Scientist: The target is a PAS domain-containing protein from an Anaerolineae bacterium: MTHKADLLTSFFDNADAVMYMKDGQGHFIMVNRRAAELAGLSQEELVGKTSYDLVPKDEADRVSAVDQKVRETRAPLNFKDKLTLPSGEVTLLDHKFPVSIDGYPNAIGGIAIVISE

The starting nanobody, numbered sequentially, is: QVQLQESGGGLVQPGGSLRLSCSASGSTSGIYSNGWYRQALGKQRELVANINRDGSTNYIDSVKGRFTISRDNAKNMVYLQMNSLKPEDTAVYFCNAFELDENSFGYPRFYWGQGTQVTVSS

The two are predicted to dock like this:
Amino acid sequence: MTHKADLLTSFFDNADAVMYMKDGQGHFIMVNRRAAELAGLSQEELVGKTSYDLVPKDEADRVSAVDQKVRETRAPLNFKDKLTLPSGEVTLLDHKFPVSIDGYPNAIGGIAIVISE
Amino acid sequence: QVQLQESGGGLVQPGGSLRLSCSASGSTSGIYSNGWYRQALGKQRELVANINRDGSTNYIDSVKGRFTISRDNAKNMVYLQMNSLKPEDTAVYFCNAFELDENSFGYPRFYWGQGTQVTVSS
């Protein structure tokens, strides 16, 4: 593990924002500590899950449709979302964006700020 | 809140052209982007073309150079000009409106028309 990788991991895991990356099928491939805390899971447990594992179907359908809009337009998107997590209802200011990574076609990333819990 | 209606589909020979139209009614001021999607028999619906609020456009590779999306905001109309049509373009074409007030971090909503058939037969 390089020194740069350690610095990026520390930045990623100490941010008070929710941060994550999803593959083209909606599986989390990378999540920060805040995202895992919000989901009520460890980071390792959250990797591989989808929004359908975390929120009710109607909310997951909306999340998936927004994710797909980002993929189709190849443009970032700013919006507000309200999610019903096992830990309670949260409202997020969300920024989703396309990510180009070898091995992960149609990947997207997200950063969100919790504005009420 | 937004109602969409497609028109302009039909039967055309390979190499021909069609222009699809989509009229929007209702509360259209919040539309962030418009798109045209298509669904061929036995396949999933796929994006064809998208036009953003700022006028920038996106196309899938198979239609680049042949199809052009455009919008007339004064008339609440979105168009898809389809040139050099191929049998593989045969599908039901749907227009889409994506509503979002990005400046206020609004809640996203999606609207769809009922579809119009395009058939390219050799």
């Amino acid at each position: 593990m390089t020194h740069k990788a350690d610095l990026l991991t520390s930045f990623f895991d100490n941010a008070d924002a929710v941060m994550y990356m999803k593959d083209g099928q909606g599986h989390f491939i990378m999540v920060n500590r805040r995202a895992a805390e919000l989901a009520g899971l460890s980071q390792e447990e959250l990797v591989g899950k989808t929004s359908y594992d975390l929120v009710p179907k109607d909310e997951a359908d909306r999340v998936s449709a927004v994710d797909q809009k980002v993929r189709e337009t190849r443009a970032p998107l700013n919006f507000k979302d309200k999610l019903t997590l096992p830990s309670g209802e949260v409202t997020l200011l969300d920024h989703k964006f396309p990510v180009s990574i070898d091995g992960y076609p149609n990947a997207i990333g997200g950063i969100a700020i919790v504005i009420s819990e | 809140q937004v109602q969409l209606q497609e028109s302009g589909g039909g039967l055309v020979q390979p190499g021909g052209s069609l222009r699809l139209s989509c009229s929007a009614s209702g509360s259209t001021s919040g539309i962030y982007s418009n798109g045209w999607y298509r669904q061929a028999l036995g396949k999933q619906r796929e994006l064809v073309a998208n036009i953003n609020r700022d006028g920038s456009t996106n196309y899938i590779d198979s239609v680049k150079g042949r199809f052009t999306i455009s919008r007339d905001n004064a008339k609440n109309m979105v168009y898809l000009q389809m040139n050099s049509l191929k049998p593989e373009d045969t599908a039901v074409y749907f227009c889409n409106a994506f509503e979002l007030d990005e400046n206020s971090f609004g809640y996203p909503r999606f609207y769809w028309g009922q579809g119009t058939q395009v058939t390219v037969s050799s």

Colleague: Every structure and effect on binding here is computed rather than measured.

Scientist: Binder N50 in CDR2 grazes target K69 and T73, while L100 in CDR3 packs against target L77 and F79. Would binding suffer with N50R/L100Y?

Colleague: Yes, it is predicted to suffer badly, and no reliable pose emerges. A long, charged arginine near target K69 could be unwelcome, as could a hydroxyl against a hydrophobic patch, but their effects cannot be separated.

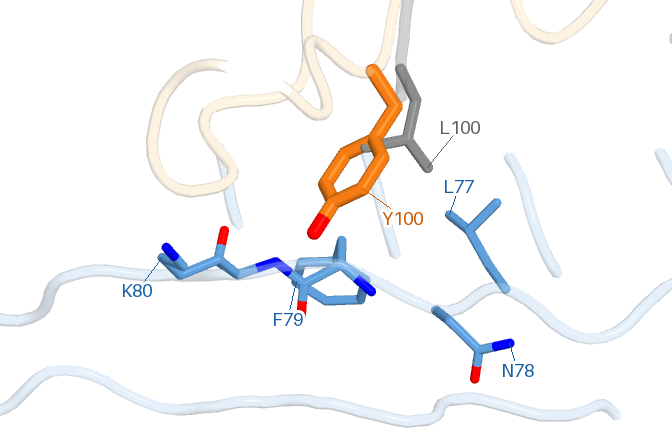
L100Y on the earlier pose near target L77, N78, F79 and K80, with the old side chain gray, the new one orange and target residues blue. Each close-up shows one of several predicted models, with close polar atoms joined by dashes; the description keeps to bonds found in a majority of the models.

Scientist: Does L100F alone, at that same L77 and F79 contact, strengthen the binder's hold?

Colleague: No, predicted binding stays roughly where it was. The ring keeps both contacts and reaches target V66, but binder F98 loses target L77 and binder F105 changes partners. The gains and losses may cancel, so we keep the starting design.

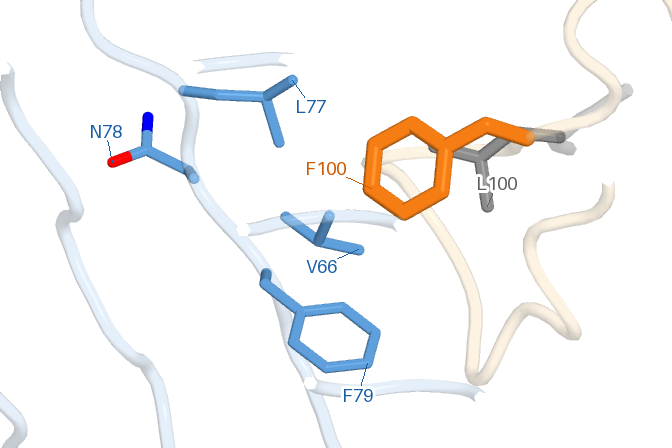
L100F beside target V66, L77, N78 and F79.

Scientist: Binder F105 rests on target N78, F79 and L93, with a backbone hydrogen bond to K80. What would F105V do to complex formation?

Colleague: Complex formation is predicted to be favored, making this the running best. Valine lies against target K80 and D81 instead, although binder residues 105 and 106 lose their backbone bonds to K80. A small, branched side chain may sit more easily along this strand, but the contacts don't clearly explain the gain.

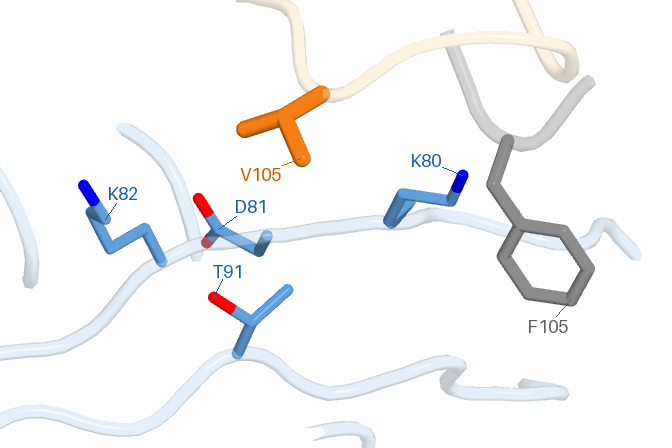
F105V beside target K80, D81, K82 and T91.

Scientist: Binder N52 in CDR2 only brushes target T73 and A75. Is N52S an improvement?

Colleague: No, it is a large predicted regression, with no dependable pose. Such light contacts hardly account for that. The asparagine may shape CDR2 or offer a hydrogen bond that the shorter serine cannot.

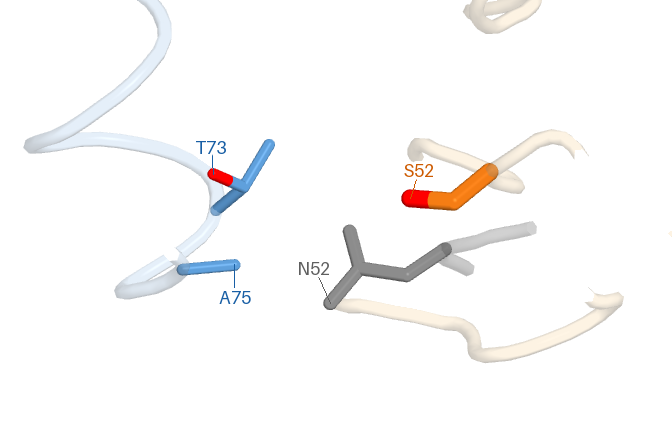
N52S beside target T73 and A75.

Scientist: Binder N103 makes glancing contact with target K80. What consequence does N103D have?

Colleague: Essentially none is predicted, and it isn't kept. Aspartate could pair with lysine, but it stays at the fringe of K80 and forms no salt bridge.

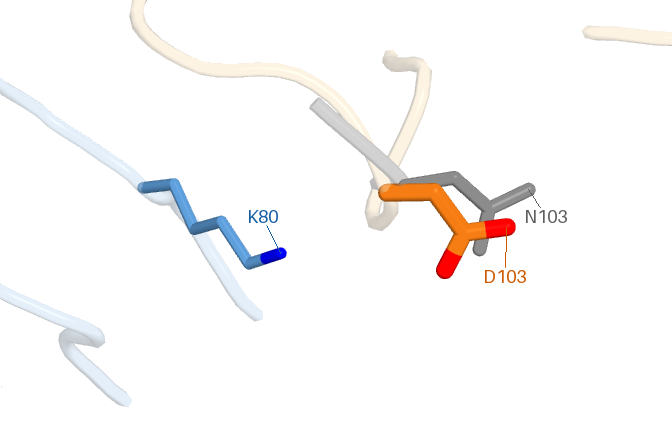
N103D near target K80.

Scientist: Binder L100 sits on target L77 and F79, and F110 on target A65 and K69. Would L100I/F110D raise or lower binding relative to the running best?

Colleague: Raise it, according to the prediction, so both mutations carry forward. Isoleucine keeps the hydrophobic contacts, and aspartate forms a salt bridge with target K69. Binder Y32 also gains packing on target K69 and T73 and a hydrogen bond to T73. Any of these could help, and neither mutation can take the credit alone.

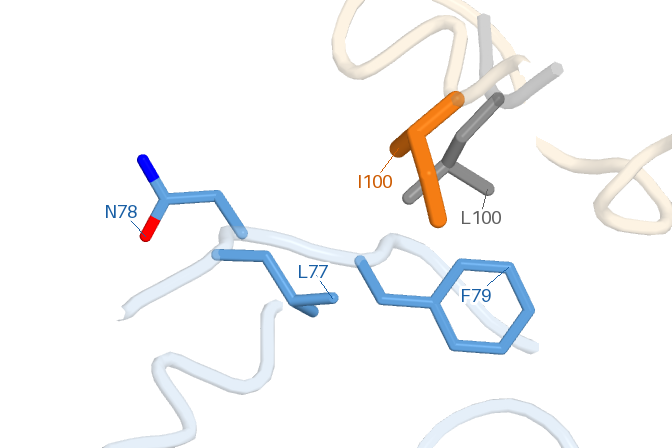
L100I beside target L77, N78 and F79.

Scientist: Binder G30 in CDR1 has no lasting target contact, and S104 just skims target K80. Would G30N/S104I hurt binding?

Colleague: No, predicted binding improves, and this becomes the running best. N30 still has no stable contact and I104 still only skims K80, so the contacts offer no explanation. An effect on loop shape is possible.

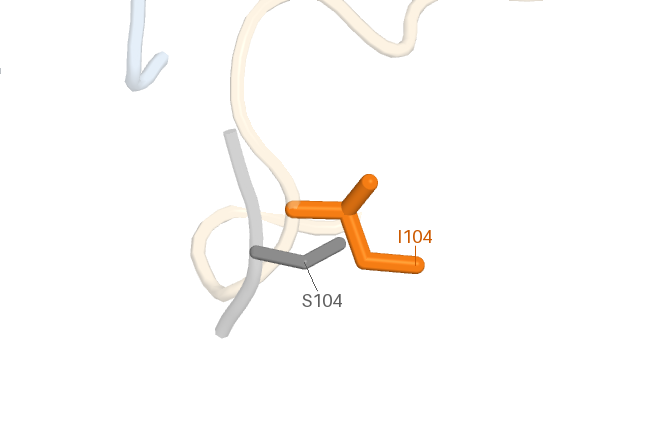
S104I, with no target residue close enough to be drawn.

Scientist: Binder Y32 in CDR1 packs against target K69, T73 and L77, and hydrogen-bonds to T73 and the A75 backbone. Does Y32R tighten the hold?

Colleague: No, modelled binding gets weaker. Arginine makes no persistent contact, and binder E102 loses its hydrogen bond to target N78. Tyrosine's flat ring and hydroxyl seem to suit this spot, whereas a positive charge may be repelled by K69.

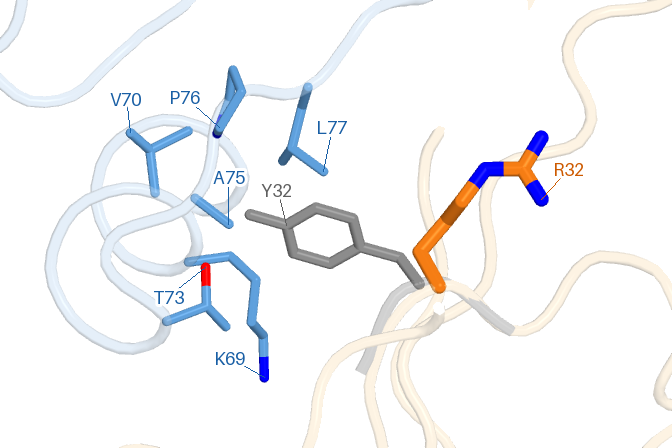
Y32R beside target K69, V70, T73, A75, P76 and L77.

Scientist: Binder N50 now packs against target T73. How would N50S affect complex formation?

Colleague: It is predicted to leave it about the same, so asparagine stays. Serine only grazes target E72 and T73, but binder N58 picks up packing on T73, perhaps compensating.

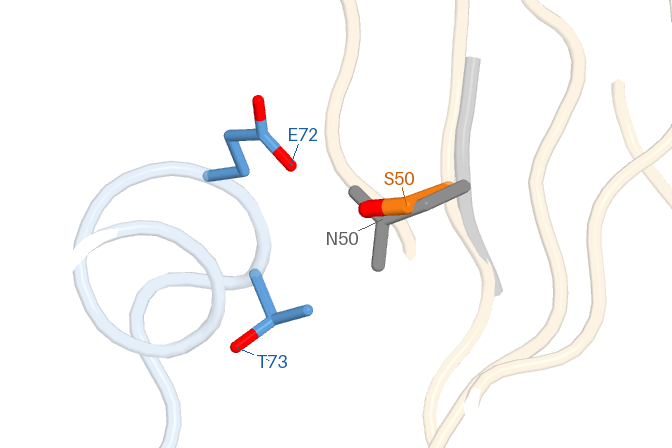
N50S beside target E72 and T73.

Scientist: Binder E102 packs on and hydrogen-bonds to target N78, while Y107 lightly touches target F79. Does E102T/Y107V improve binding?

Colleague: No, the prediction is a regression. Threonine still packs on N78, but trades that hydrogen bond for one from its backbone to target K80. Valine only brushes target R62. Losing glutamate's reach may matter, though either mutation could be responsible.

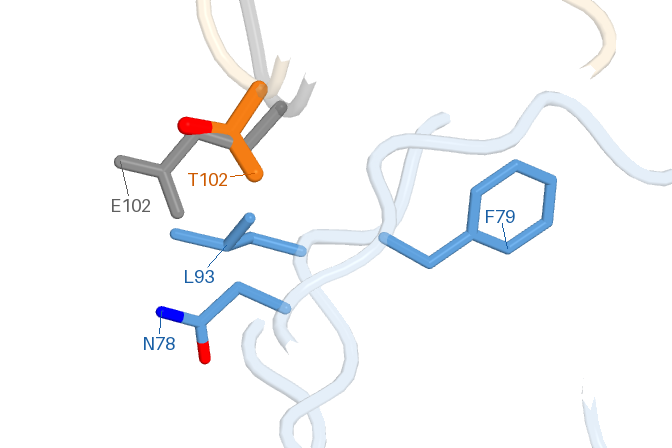
E102T beside target N78, F79 and L93.

Scientist: Binder P108 lies against target R62, V66 and F79. What follows from P108V?

Colleague: Predicted binding becomes stronger, giving a new running best. Valine keeps V66 and F79 but leaves R62, and the salt bridge from binder D110 to target K69 disappears. Valine may fit the hydrophobic pair better or relax the backbone, since the gain comes without added contacts.

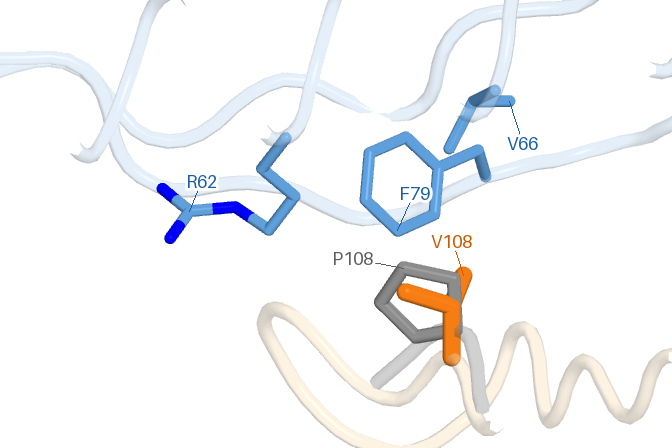
P108V beside target R62, V66 and F79.

Scientist: Take binder Y32, on target K69, T73, A75 and L77, and E102, on target N78. Would Y32N/E102Y raise or lower binding?

Colleague: The prediction lowers it sharply. Asparagine barely reaches L77, and the new tyrosine packs on N78 without a hydrogen bond. Binder K64 also comes near the like-charged target R74. The D110 salt bridge returns, but apparently cannot offset losses at both positions.

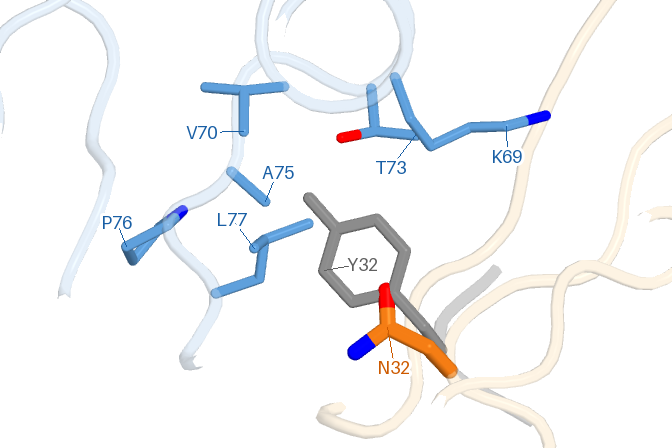
Y32N beside target K69, V70, T73, A75, P76 and L77.

Scientist: Binder F98 in CDR3 packs against target K69. Would binding suffer with F98D?

Colleague: Yes, severely in the prediction, which finds no trustworthy pose. Although aspartate complements lysine's charge, the ring probably covers the lysine's hydrocarbon stem and supports CDR3, which a small acid cannot do.

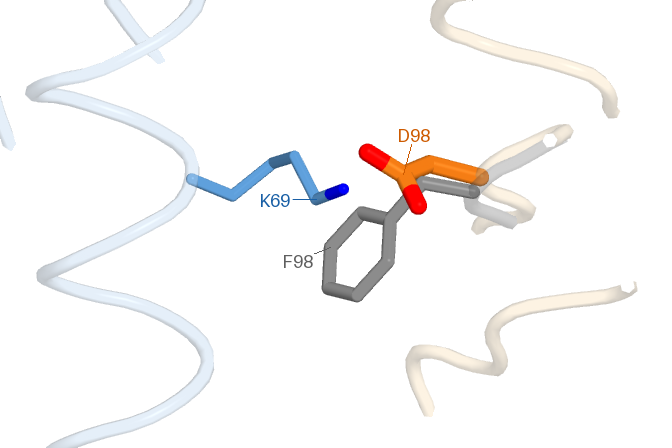
F98D on the earlier pose, beside target K69.

Scientist: Binder Y107 only grazes target F79 and K80. Does Y107K strengthen the interaction?

Colleague: No, it is predicted to weaken, even though the D110 salt bridge forms. Lysine just brushes F79, so the contacts explain little. Extra positive charge may be unwelcome near target R62 and K80.

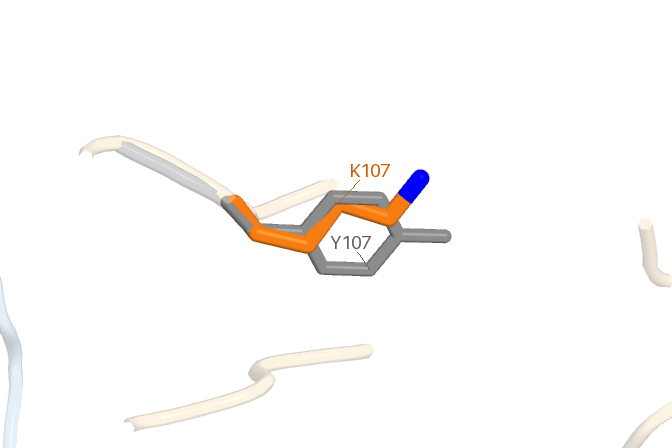
Y107K, with no target residue close enough to be drawn.

Scientist: Binder I100 rests on target L77, and Y107 skims target F79 and K80. What is expected of complex formation with I100V/Y107H?

Colleague: It should be largely unaffected, so the running best stands. Both replacements keep the old contacts, and the D110 salt bridge reappears. A branched hydrophobe and an aromatic ring seem to be adequate substitutes together.

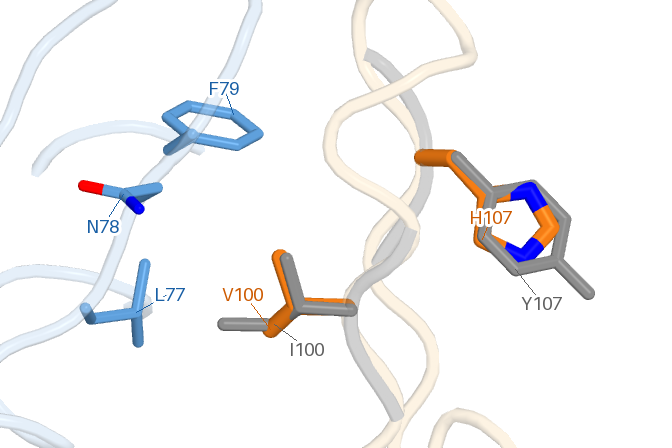
I100V/Y107H near target L77, N78 and F79.

Scientist: Binder Y32 bonds to target T73 and A75, and E102 to target N78. Is Y32L/E102T an improvement?

Colleague: No, it is a steep predicted regression, and the pose shifts. Leucine lands on target L77 and F79, and threonine on K80 and D81. Binder I100 loses L77, and binder N52 loses its bond to the target T73 backbone. The original pair's hydrogen bonds may help hold the binder in register.

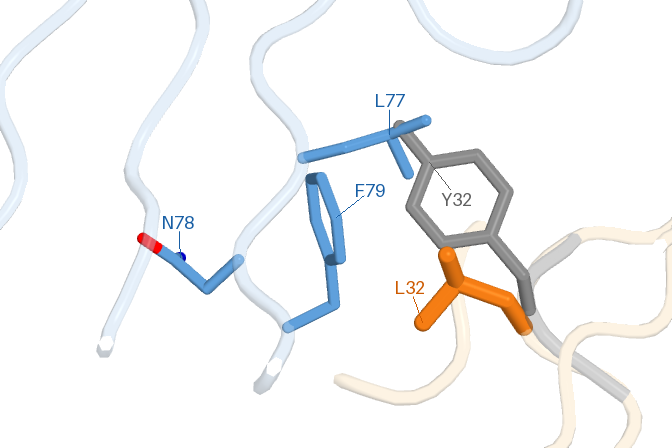
Y32L beside target L77, N78 and F79.

Scientist: What consequence does I100F have, given that binder I100 packs on target L77?

Colleague: Modelled binding becomes much weaker. Phenylalanine still touches L77 and the D110 salt bridge forms, but binder Y32 swaps its bond to target T73 for one to the P76 backbone. Phenylalanine was tolerated here in the starting design, so its bulk may only be a problem in the remodelled interface.

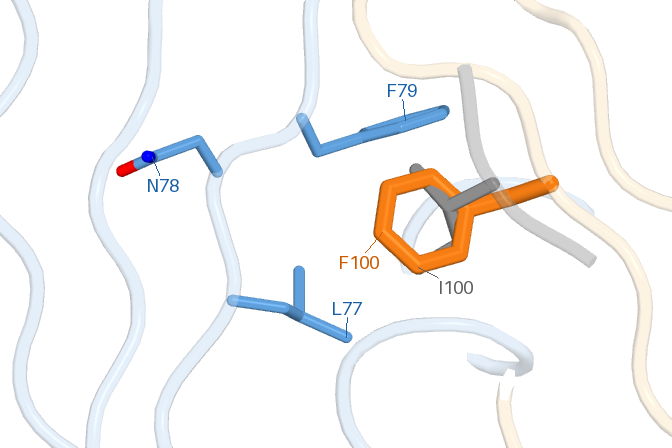
I100F beside target L77, N78 and F79.

Scientist: Which design comes out best overall?

Colleague: The one carrying G30N/L100I/S104I/F105V/P108V/F110D, which has a confidently modelled interface and is predicted to bind far better than the start: QVQLQESGGGLVQPGGSLRLSCSASGSTSNIYSNGWYRQALGKQRELVANINRDGSTNYIDSVKGRFTISRDNAKNMVYLQMNSLKPEDTAVYFCNAFEIDENIVGYVRDYWGQGTQVTVSS

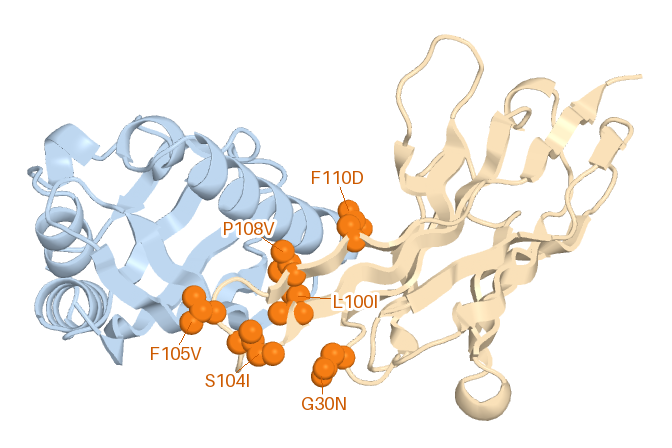
The final complex, with the target pale blue, the binder pale orange and the side chains that differ from the start as orange spheres.

Scientist: What does this target want from a binder?

Colleague: At the target's helix, the predictions favor binder Y32 packing and hydrogen-bonding around T73, F98 against K69, and N52 bonding to the T73 backbone. Binder Y37, L47 and N58 add contacts along target E72 to R74.

Across the neighboring strand, they favor compact, branched side chains: binder I100 on target L77, V105 along K80 to K82, and V108 on F79 and the helix's V66. Binder E102 supplies a hydrogen bond to target N78, and G106 a backbone bond to K80. The salt bridge from binder D110 appears dispensable.

They argue against replacing binder Y32, shortening N52, putting an acid at 98 or lysine at 107, and adding a ring at 100 in the final setting. Changing E102 also looks risky, though it was only changed alongside other mutations.